# An antibody Fv against a Bacillaceae helix-turn-helix domain

A tight turn between helices offers an antibody little to grip except exposed backbone. At this site on a helix-turn-helix domain-containing protein from Bacillaceae, the turn is flanked by isoleucines and by charged, mostly basic side chains, so a binder has to reconcile hydrogen bonding, packing and charge in a small space. All structures and outcomes described here were predicted by computation and judged at the interface, not measured.

Target sequence: MTKFVFANVDELREFMDKEVITTSEAIEIIGCSRQNLKQLVDHKTLNPIKSTNRDRLFLRKDIEGYKKKR

Starting Fv, the first lead: VH: EVQLVESGGGLVQPGGSLRLSCAASGLTVSDYSMRWVRQAPGKGLEWVSLINAVGEIFYADSVKGRFIISRHNSKNILYLQMNSLRAEDTAVYFCARAGKYLALSVWGQGTAVTVSA VL: DIQLTQSPSFLSASVGDRVTITCRASQGIEKDLAWYQQKPGRAPKLLIYAASKLQSGVPSRFSGSGSGTVFTLTISSLQPEDFATYYCQQSYSDYTTFGQGTKLEIK

In silico complex, binder last:
């Protein structure tokens, strides 16, 4: 179980800026289509940390880890 | 400066084979989604194949089973092995790199392939 | 496959005109649409990505709009160097496709 602790809002803001990425950023890192990424999420191969009606947010380390396994 | 340079085009008879090369400088081929796109004389652009950063490969239906995309990571070269060539494969073949939103932001100048009896 | 249909296929216009080219997708592709310019004997050049974002180094007279299934490329004031063929391309699917092209001729 991964645990994140922030001393203040600035640390959270820095984490969001550096370690949380959008679907479009994930697509660029992997080089897969948006359609493919949706399938990876639907099959639980990748798990967003938050989904909205406009986007999904991922941990950068999860996306980079998926890229490395290949 | 980022650059892609294609080579290996030429004249070949139907049923023959050619291997196209795309030498990259200023970028590492294995880090990106790389594409082959062709253009027949007087015609539009047609996507042929891609290999993405995790090594997944896709082909247009018109070339599937006949063309093989690959890369040589230490030489930083993208390849397209074209087998069982047909007259309709006659085209200029471009190598391209996908960027943001997988738009093709870097292109080579192309290499011409003519398939004729 | 996702089909892209451009209209018009041919366009003739004068320097200074505002021109608009349309690309229609056979299914929704969100904003995964790019526009390219190609001059005779040359490789395509990326103009617009993500439907509306201007590529670095591209003149501001070029703009793009749309989402879902209908997209437009607009040149606000046509210049002599803008005669070319324009292509849209979707990257929503792994089986990426191009529109058939729009040839722009300058009167």

The prefixes H: and L: mark the binder's heavy and light chains, each numbered sequentially; residues without a prefix belong to the target. Every mutant was made from the current lead and compared with it.

## The Gly31 turn and its flanks

The first mutant combined H:serine 33 to glutamate, H:valine 54 to aspartate, H:tyrosine 101 to threonine and L:serine 93 to threonine. The heavy-chain residues had packed, respectively, on Gly31, on a patch formed by Ile30, Tyr66, Lys67 and Arg70, and on Ser24; L:Ser93 grazed Ser33 and Gln35. The result was a large predicted loss, with no dependable pose. Putting carboxylates into packed positions may have been costly, since they resist losing their water.

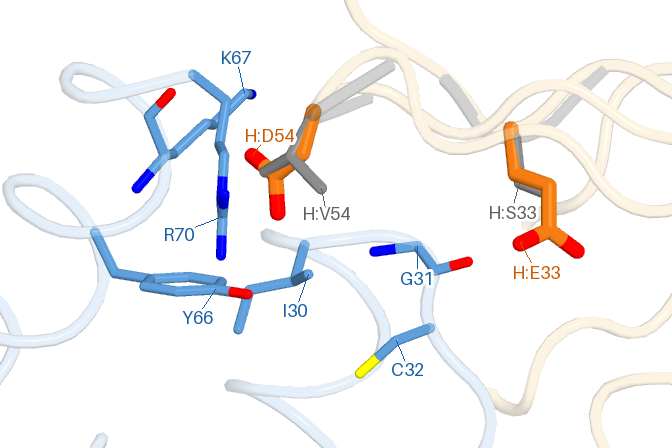
H:valine 54 to aspartate and H:serine 33 to glutamate near Ile30, Gly31 and Lys67, overlaid on the earlier pose, with old side chains gray, new ones orange and target residues blue. In every panel, a dashed line is a polar contact in that particular model; the text goes by what most predictions agree on, which may be fewer bonds.

L:tyrosine 92 to arginine changed a CDR-L3 residue that packed on Arg34 and Gln35, hydrogen-bonded to Lys38 and paired its backbone with that of Gln35. The mutant ranked far lower and could not be placed reliably. Arginine probably suited this spot poorly because it traded an aromatic ring for a positive charge beside two basic target residues.

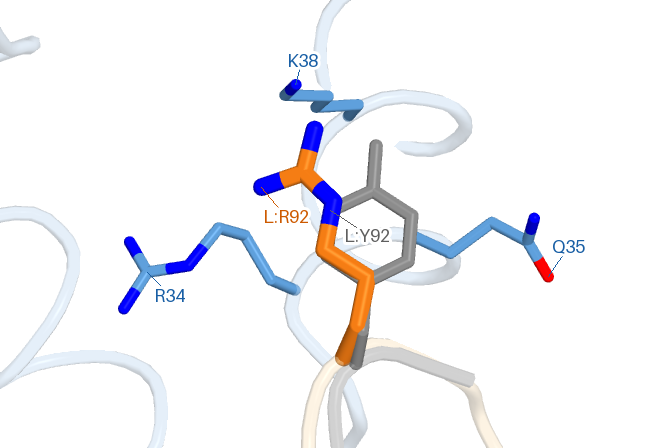
L:tyrosine 92 to arginine beside Arg34, Gln35 and Lys38, overlaid on the earlier pose.

H:asparagine 52 to phenylalanine was paired with H:glycine 99 to tyrosine. The asparagine, in CDR-H2, had rested on Gly31, while the glycine, in CDR-H3, only brushed Glu28. Together they were predicted to be severely damaging. No credible pose emerged, perhaps because one or both rings needed more room than was available.

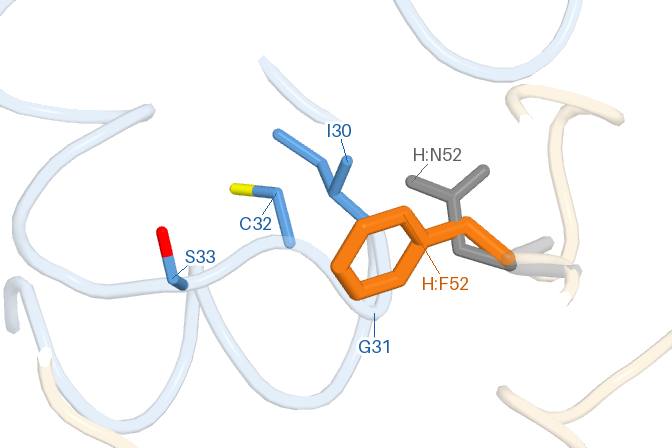
H:asparagine 52 to phenylalanine near Ile30 through Ser33, overlaid on the earlier pose.

H:glycine 99 to leucine, alone, added a side chain at that same marginal contact with Glu28. It gave a predicted gain and became the current lead. H:Leu99 packed on Glu28, and H:Ala53 gained packing on Ile30. The leucine plausibly filled unused space against the nonpolar stem of the glutamate.

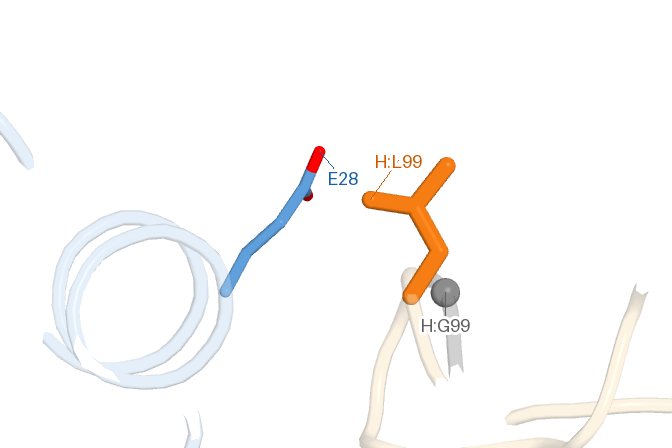
H:glycine 99 to leucine beside Glu28.

## The Ser33 to Lys38 stretch and the adjoining turn

One mutant joined H:serine 33 to asparagine, at the Gly31 contact, with L:glutamate 30 to tyrosine, L:serine 91 to tryptophan and L:aspartate 94 to histidine. L:Glu30 had formed salt bridges with Arg34 and Lys38, L:Ser91 had skimmed Ser33 and Arg34, and L:Asp94 had hydrogen-bonded to Ser33 and Asn36. It ranked much worse, and its pose was uncertain. Removing two acids from a basic, polar surface was a likely cause, though the bulky tryptophan could also have mattered.

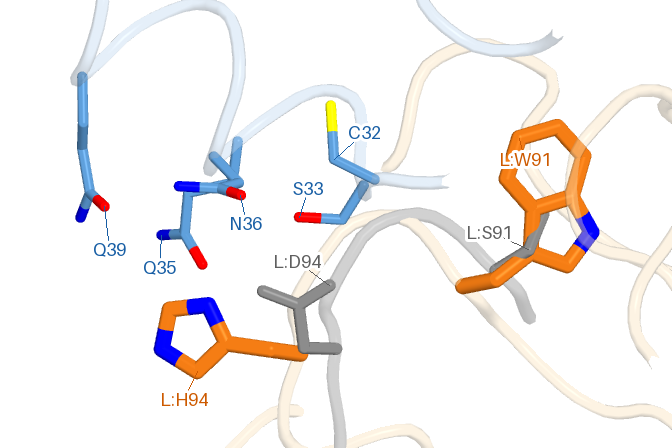
L:aspartate 94 to histidine and L:serine 91 to tryptophan near Ser33, Gln35 and Asn36.

H:serine 33 to asparagine was then combined with H:alanine 53 to glycine. The serine lay on Gly31; the alanine packed on Ile30 and Lys67 and shared a backbone hydrogen bond with Ile30. The pair was predicted to stabilize the complex, and both were carried forward. H:Asn33 hydrogen-bonded to the Gly31 backbone, H:Gly53 moved its own backbone bond to Gly31, and H:Leu102 reached Ser33. These contacts apparently outweighed the loss of H:Asn52 packing and some L:Asp94 hydrogen bonds. Because Gly31 has no side chain, its backbone is unusually accessible to such partners.

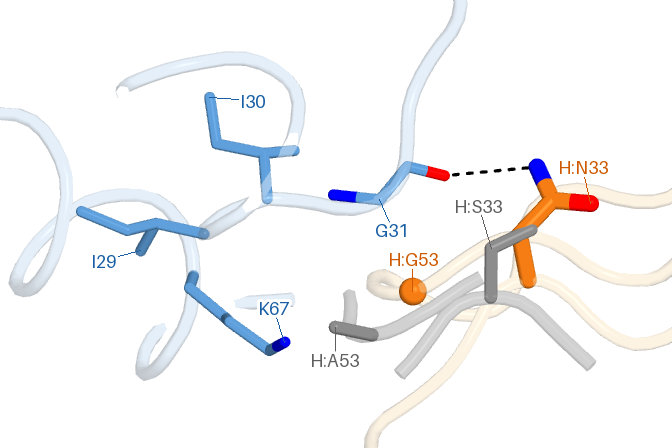
H:alanine 53 to glycine and H:serine 33 to asparagine near Ile30, Gly31 and Lys67.

Next came H:tyrosine 101 to leucine, H:leucine 102 to isoleucine, L:serine 91 to alanine and L:serine 93 to asparagine. The tyrosine had packed on and hydrogen-bonded to Ser24, the leucine had covered Ile27 and Gly31 through Ser33, and both serines were peripheral. A large loss was predicted. The Ser24 hydrogen bond and the packing of position 102 on Ser33 disappeared, but H:Leu101 reached Ile27, the CDR-H3 backbone bonded to Glu28, and L:Asn93 packed on Gln35. These contacts did not explain so steep a drop.

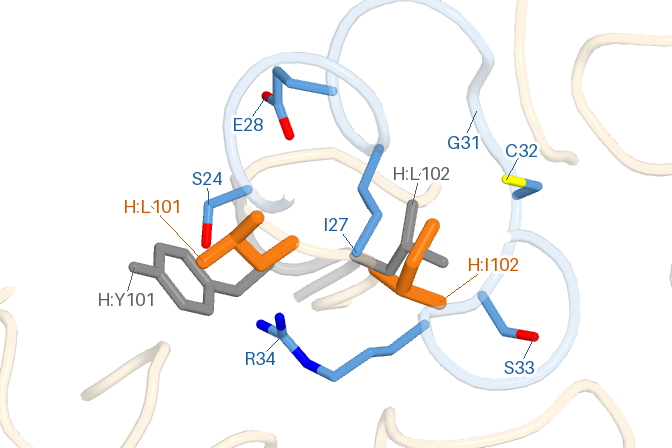
H:leucine 102 to isoleucine and H:tyrosine 101 to leucine near Ser24, Ile27, Glu28 and Gly31.

H:asparagine 52 to tyrosine enlarged a residue that now only grazed Gly31 and Cys32. It was predicted to destabilize the complex strongly. The ring made merely glancing contacts, and although H:Tyr101 gained packing on Glu28, H:Gly53 lost its bond to Gly31, H:Asp31 its backbone bond to Lys67, and H:Val54 its packing on Tyr66. The extra bulk seemed to displace neighbors from their partners.

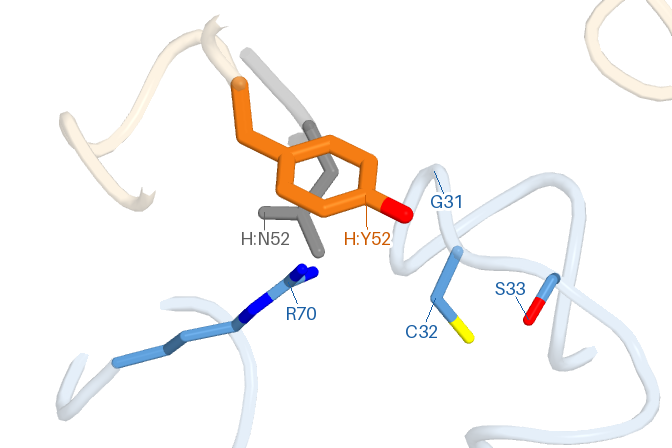
H:asparagine 52 to tyrosine near Gly31, Cys32, Ser33 and Arg70.

## CDR-L3 and the heavy-chain loops around the turn

H:glycine 53 to aspartate accompanied L:tyrosine 92 to threonine, L:serine 93 to leucine and L:aspartate 94 to glycine. The glycine had bonded to Gly31, and the three light-chain residues had lined Ser33 through Gln35, with the tyrosine also reaching Lys38. The mutant ranked far lower, without a trustworthy pose. Stripping CDR-L3 of both its ring and its acid may have been enough, but the replacements could not be separated.

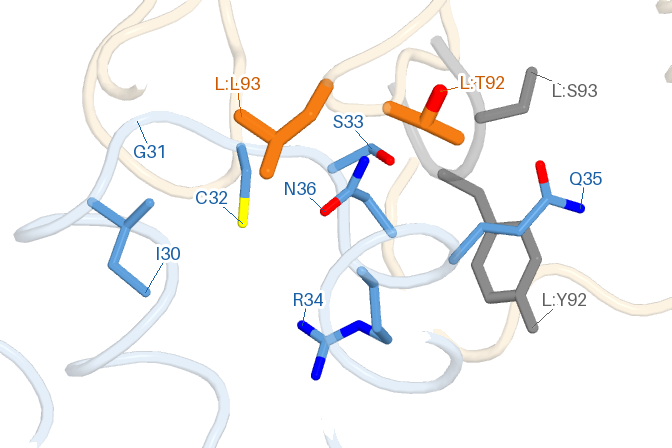
L:tyrosine 92 to threonine and L:serine 93 to leucine near Ser33, Arg34 and Gln35, overlaid on the earlier pose.

H:asparagine 33 to leucine and L:tyrosine 92 to serine altered the residues that held Gly31 and the Arg34, Gln35 and Lys38 group, respectively. They were predicted to be very damaging, leaving the binding mode unresolved. Leucine's side chain cannot hydrogen-bond, and serine was probably too short to cover the tyrosine's partners.

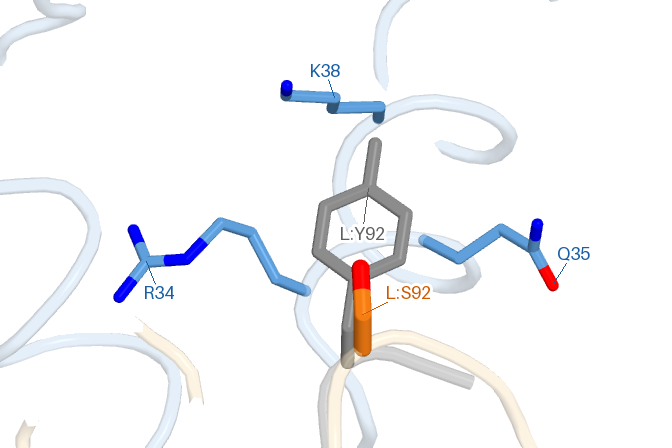
L:tyrosine 92 to serine beside Arg34, Gln35 and Lys38, overlaid on the earlier pose.

Another mutant carried H:aspartate 31 to serine, H:glycine 55 to glutamate, H:lysine 100 to tyrosine and L:aspartate 94 to tyrosine. H:Asp31 had bonded to Lys67 through its backbone, H:Gly55 had no lasting contact, H:Lys100 brushed Glu28, and L:Asp94 bonded to Ser33. Its ranking fell sharply, and no pose was convincing. A ring may have been too large for the polar niche by Ser33, or losing the glycine may have strained CDR-H2.

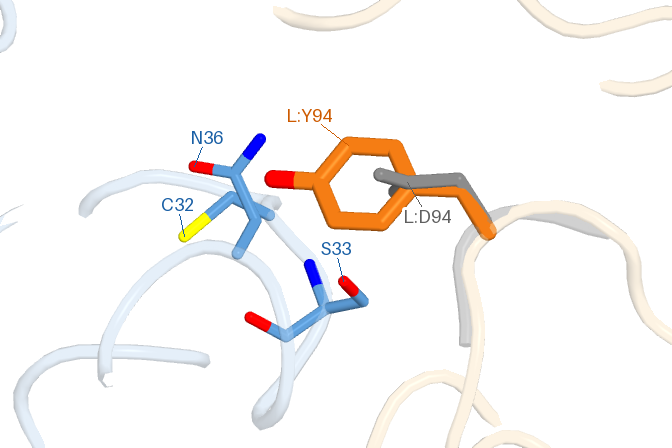
L:aspartate 94 to tyrosine near Cys32, Ser33 and Asn36, overlaid on the earlier pose.

H:serine 30 to glutamate, H:asparagine 52 to phenylalanine, L:serine 91 to glycine and L:serine 93 to aspartate were tried together. H:Ser30 had no steady partner, and the others only skirted Gly31 through Gln35. The outcome was a heavy predicted loss with no reliable placement. The phenylalanine was a reasonable suspect, given how tyrosine alone had behaved there.

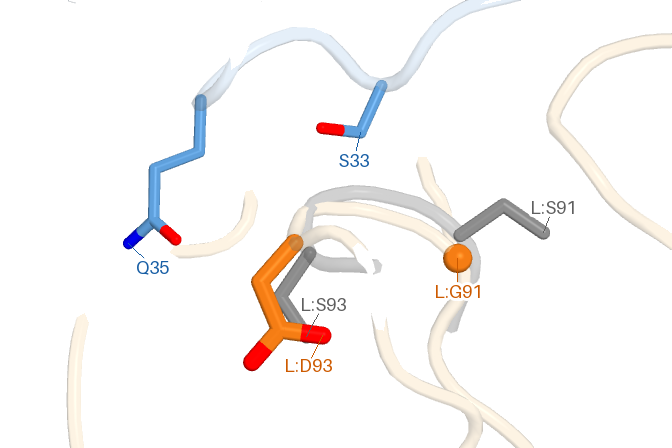
L:serine 93 to aspartate and L:serine 91 to glycine near Ser33 and Gln35, overlaid on the earlier pose.

## The Gly31 backbone and CDR-H3

H:asparagine 33 to serine restored the starting residue where the amide had been bonding to the Gly31 backbone. This mutant ranked worse. Serine still packed on Gly31 but made no hydrogen bond, H:Gly53 returned its backbone bond to Ile30, and L:Asp94 regained one to the Ser33 backbone. The single replacement showed that the asparagine contributed in its own right, presumably by reaching a backbone group that serine could not.

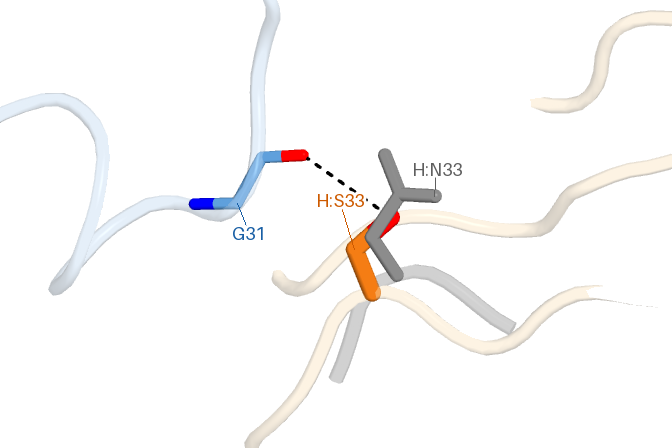
H:asparagine 33 to serine beside Gly31.

H:leucine 102 to histidine changed the side chain lying across Ile27, Gly31, Cys32 and Ser33. Strong destabilization was predicted, and the mutant found no well-defined pose. A flat, polar imidazole was probably a poor match for a surface that leucine had covered by nonpolar packing.

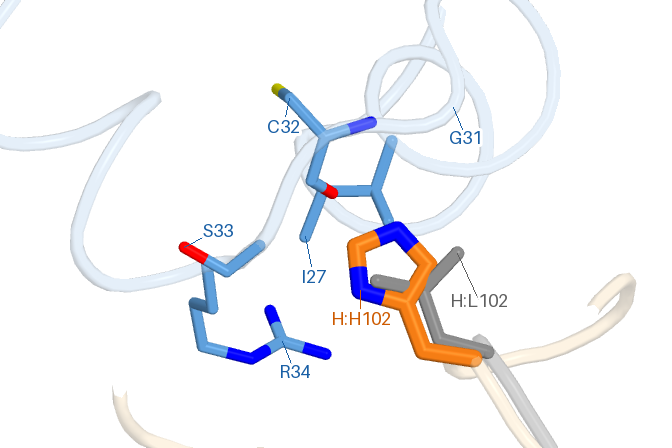
H:leucine 102 to histidine near Ile27 and Gly31 through Arg34, overlaid on the earlier pose.

H:aspartate 31 to tyrosine, H:glutamate 56 to glutamine, H:tyrosine 101 to glycine and L:tyrosine 95 to histidine came as a set. The heavy-chain residues had hydrogen-bonded to Lys67, Asn36 and Ser24, respectively, while L:Tyr95 had no steady contact. The set was predicted to be advantageous, and all four entered the current lead. H:Tyr31 and H:Gln56 kept their predecessors' bonds, H:Gly101 exchanged Ser24 for a backbone bond to Glu28, and H:Gly53 added one to Lys67. H:Leu99 no longer packed on Glu28, nor H:Leu102 on Ser33. The loops may have seated better, but no single replacement could be credited, and a similar Glu28 bond had not rescued the H:Leu101 mutant.

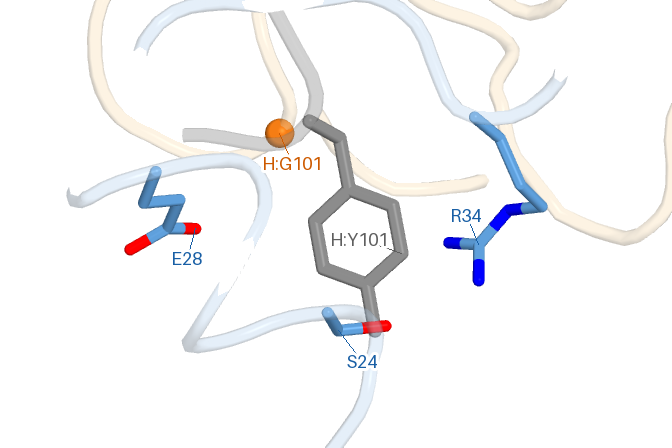
H:tyrosine 101 to glycine near Ser24, Glu28 and Arg34.

## CDR-H2 and the basic patches

H:glycine 53 to arginine and L:tyrosine 92 to tryptophan replaced a residue bonded to Gly31 and Lys67 and one that engaged Arg34, Gln35 and Lys38. The pair ranked far worse. H:Arg53 packed on the turn and bonded to the Glu28 backbone, but lost the glycine's bonds and brought positive charge near Lys67, from which H:Tyr31 and H:Val54 also disengaged. L:Trp92 kept the packing without the Lys38 bond. Repulsion and the missing hydroxyl could both have contributed.

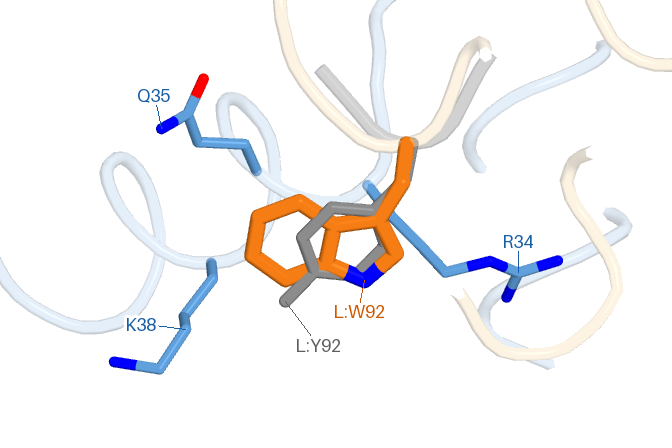
L:tyrosine 92 to tryptophan beside Arg34, Gln35 and Lys38.

H:asparagine 33 to aspartate was combined with H:glycine 53 to aspartate, H:valine 54 to tyrosine and H:phenylalanine 58 to leucine. The first two positions had held Gly31, the valine had filled the patch from Ile30 to Arg70, and the phenylalanine had grazed Asn36. The predicted loss was large. H:Asp53 formed a salt bridge with Arg70, but H:Tyr54 packed only on that arginine, H:Asp33 and H:Leu58 had no steady contacts, and bonds to Gly31, Lys67 and Asn36 vanished. One exposed ion pair seemingly could not repay the lost grip on the turn.

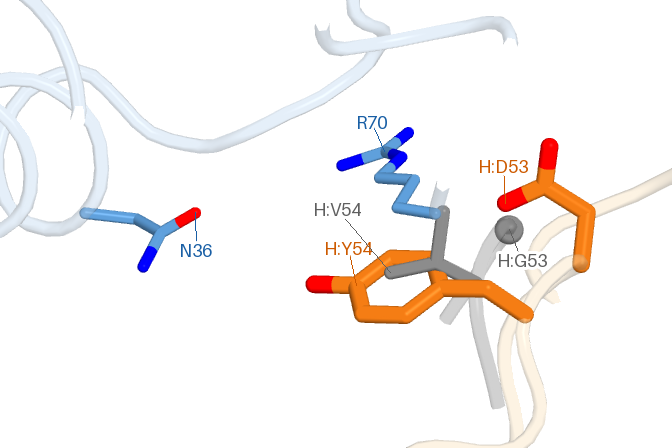
H:valine 54 to tyrosine and H:glycine 53 to aspartate with Asn36 and Arg70, the earlier binder overlaid on the new pose.

H:asparagine 52 to arginine, H:glycine 101 to leucine, L:tyrosine 92 to asparagine and L:aspartate 94 to threonine were also combined. The old residues had, in order, skirted the turn, bonded to Glu28, engaged Arg34, Gln35 and Lys38, and bonded to Ser33. This mutant ranked much lower and yielded no dependable pose. Crowding at position 52 and weakened CDR-L3 contacts were both plausible reasons.

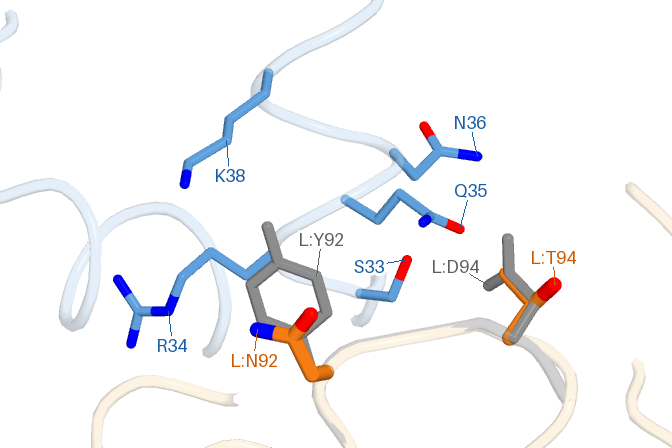
L:tyrosine 92 to asparagine and L:aspartate 94 to threonine near Ser33 through Lys38, overlaid on the earlier pose.

## The assembled interface

The best design carried H:Tyr31, H:Asn33, H:Gly53, H:Gln56, H:Leu99, H:Gly101 and L:His95. It ranked far better than the start, although its predicted interface was only moderately confident.

Its sequence: VH: EVQLVESGGGLVQPGGSLRLSCAASGLTVSYYNMRWVRQAPGKGLEWVSLINGVGQIFYADSVKGRFIISRHNSKNILYLQMNSLRAEDTAVYFCARALKGLALSVWGQGTAVTVSA VL: DIQLTQSPSFLSASVGDRVTITCRASQGIEKDLAWYQQKPGRAPKLLIYAASKLQSGVPSRFSGSGSGTVFTLTISSLQPEDFATYYCQQSYSDHTTFGQGTKLEIK

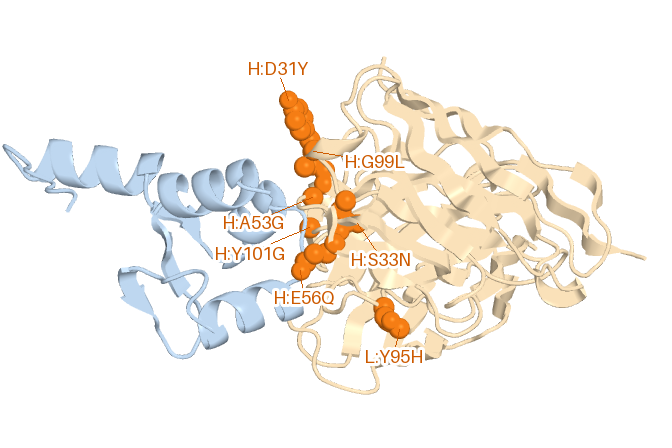
The whole final complex, with the target pale blue, the binder pale orange and side chains that differ from the start as orange spheres.

The predictions favored a close fit to the exposed Gly31 backbone, with an amide at H:33 and, alongside it, a glycine at H:53. Aliphatic side chains flanked that contact: H:Leu102 on Ile27 and the turn, and H:Val54 on Ile30, Tyr66, Lys67 and Arg70. Leucine at H:99 helped when introduced, though its packing did not persist. Hydrogen bonds from H:Gln56 and the backbones of H:Tyr31 and H:Gly101 completed the rim.

On the light chain, the favored designs met Arg34 and Lys38 with acids at L:30 and L:32 and a tyrosine at L:92, while L:Asp94 bonded to Ser33. The tyrosine had the most direct support, since the acids were never changed individually. The predictions argued against bulk at H:52, histidine at H:102, positive charge beside the target's basic residues and, on the evidence of combined mutants only, charged side chains at H:53.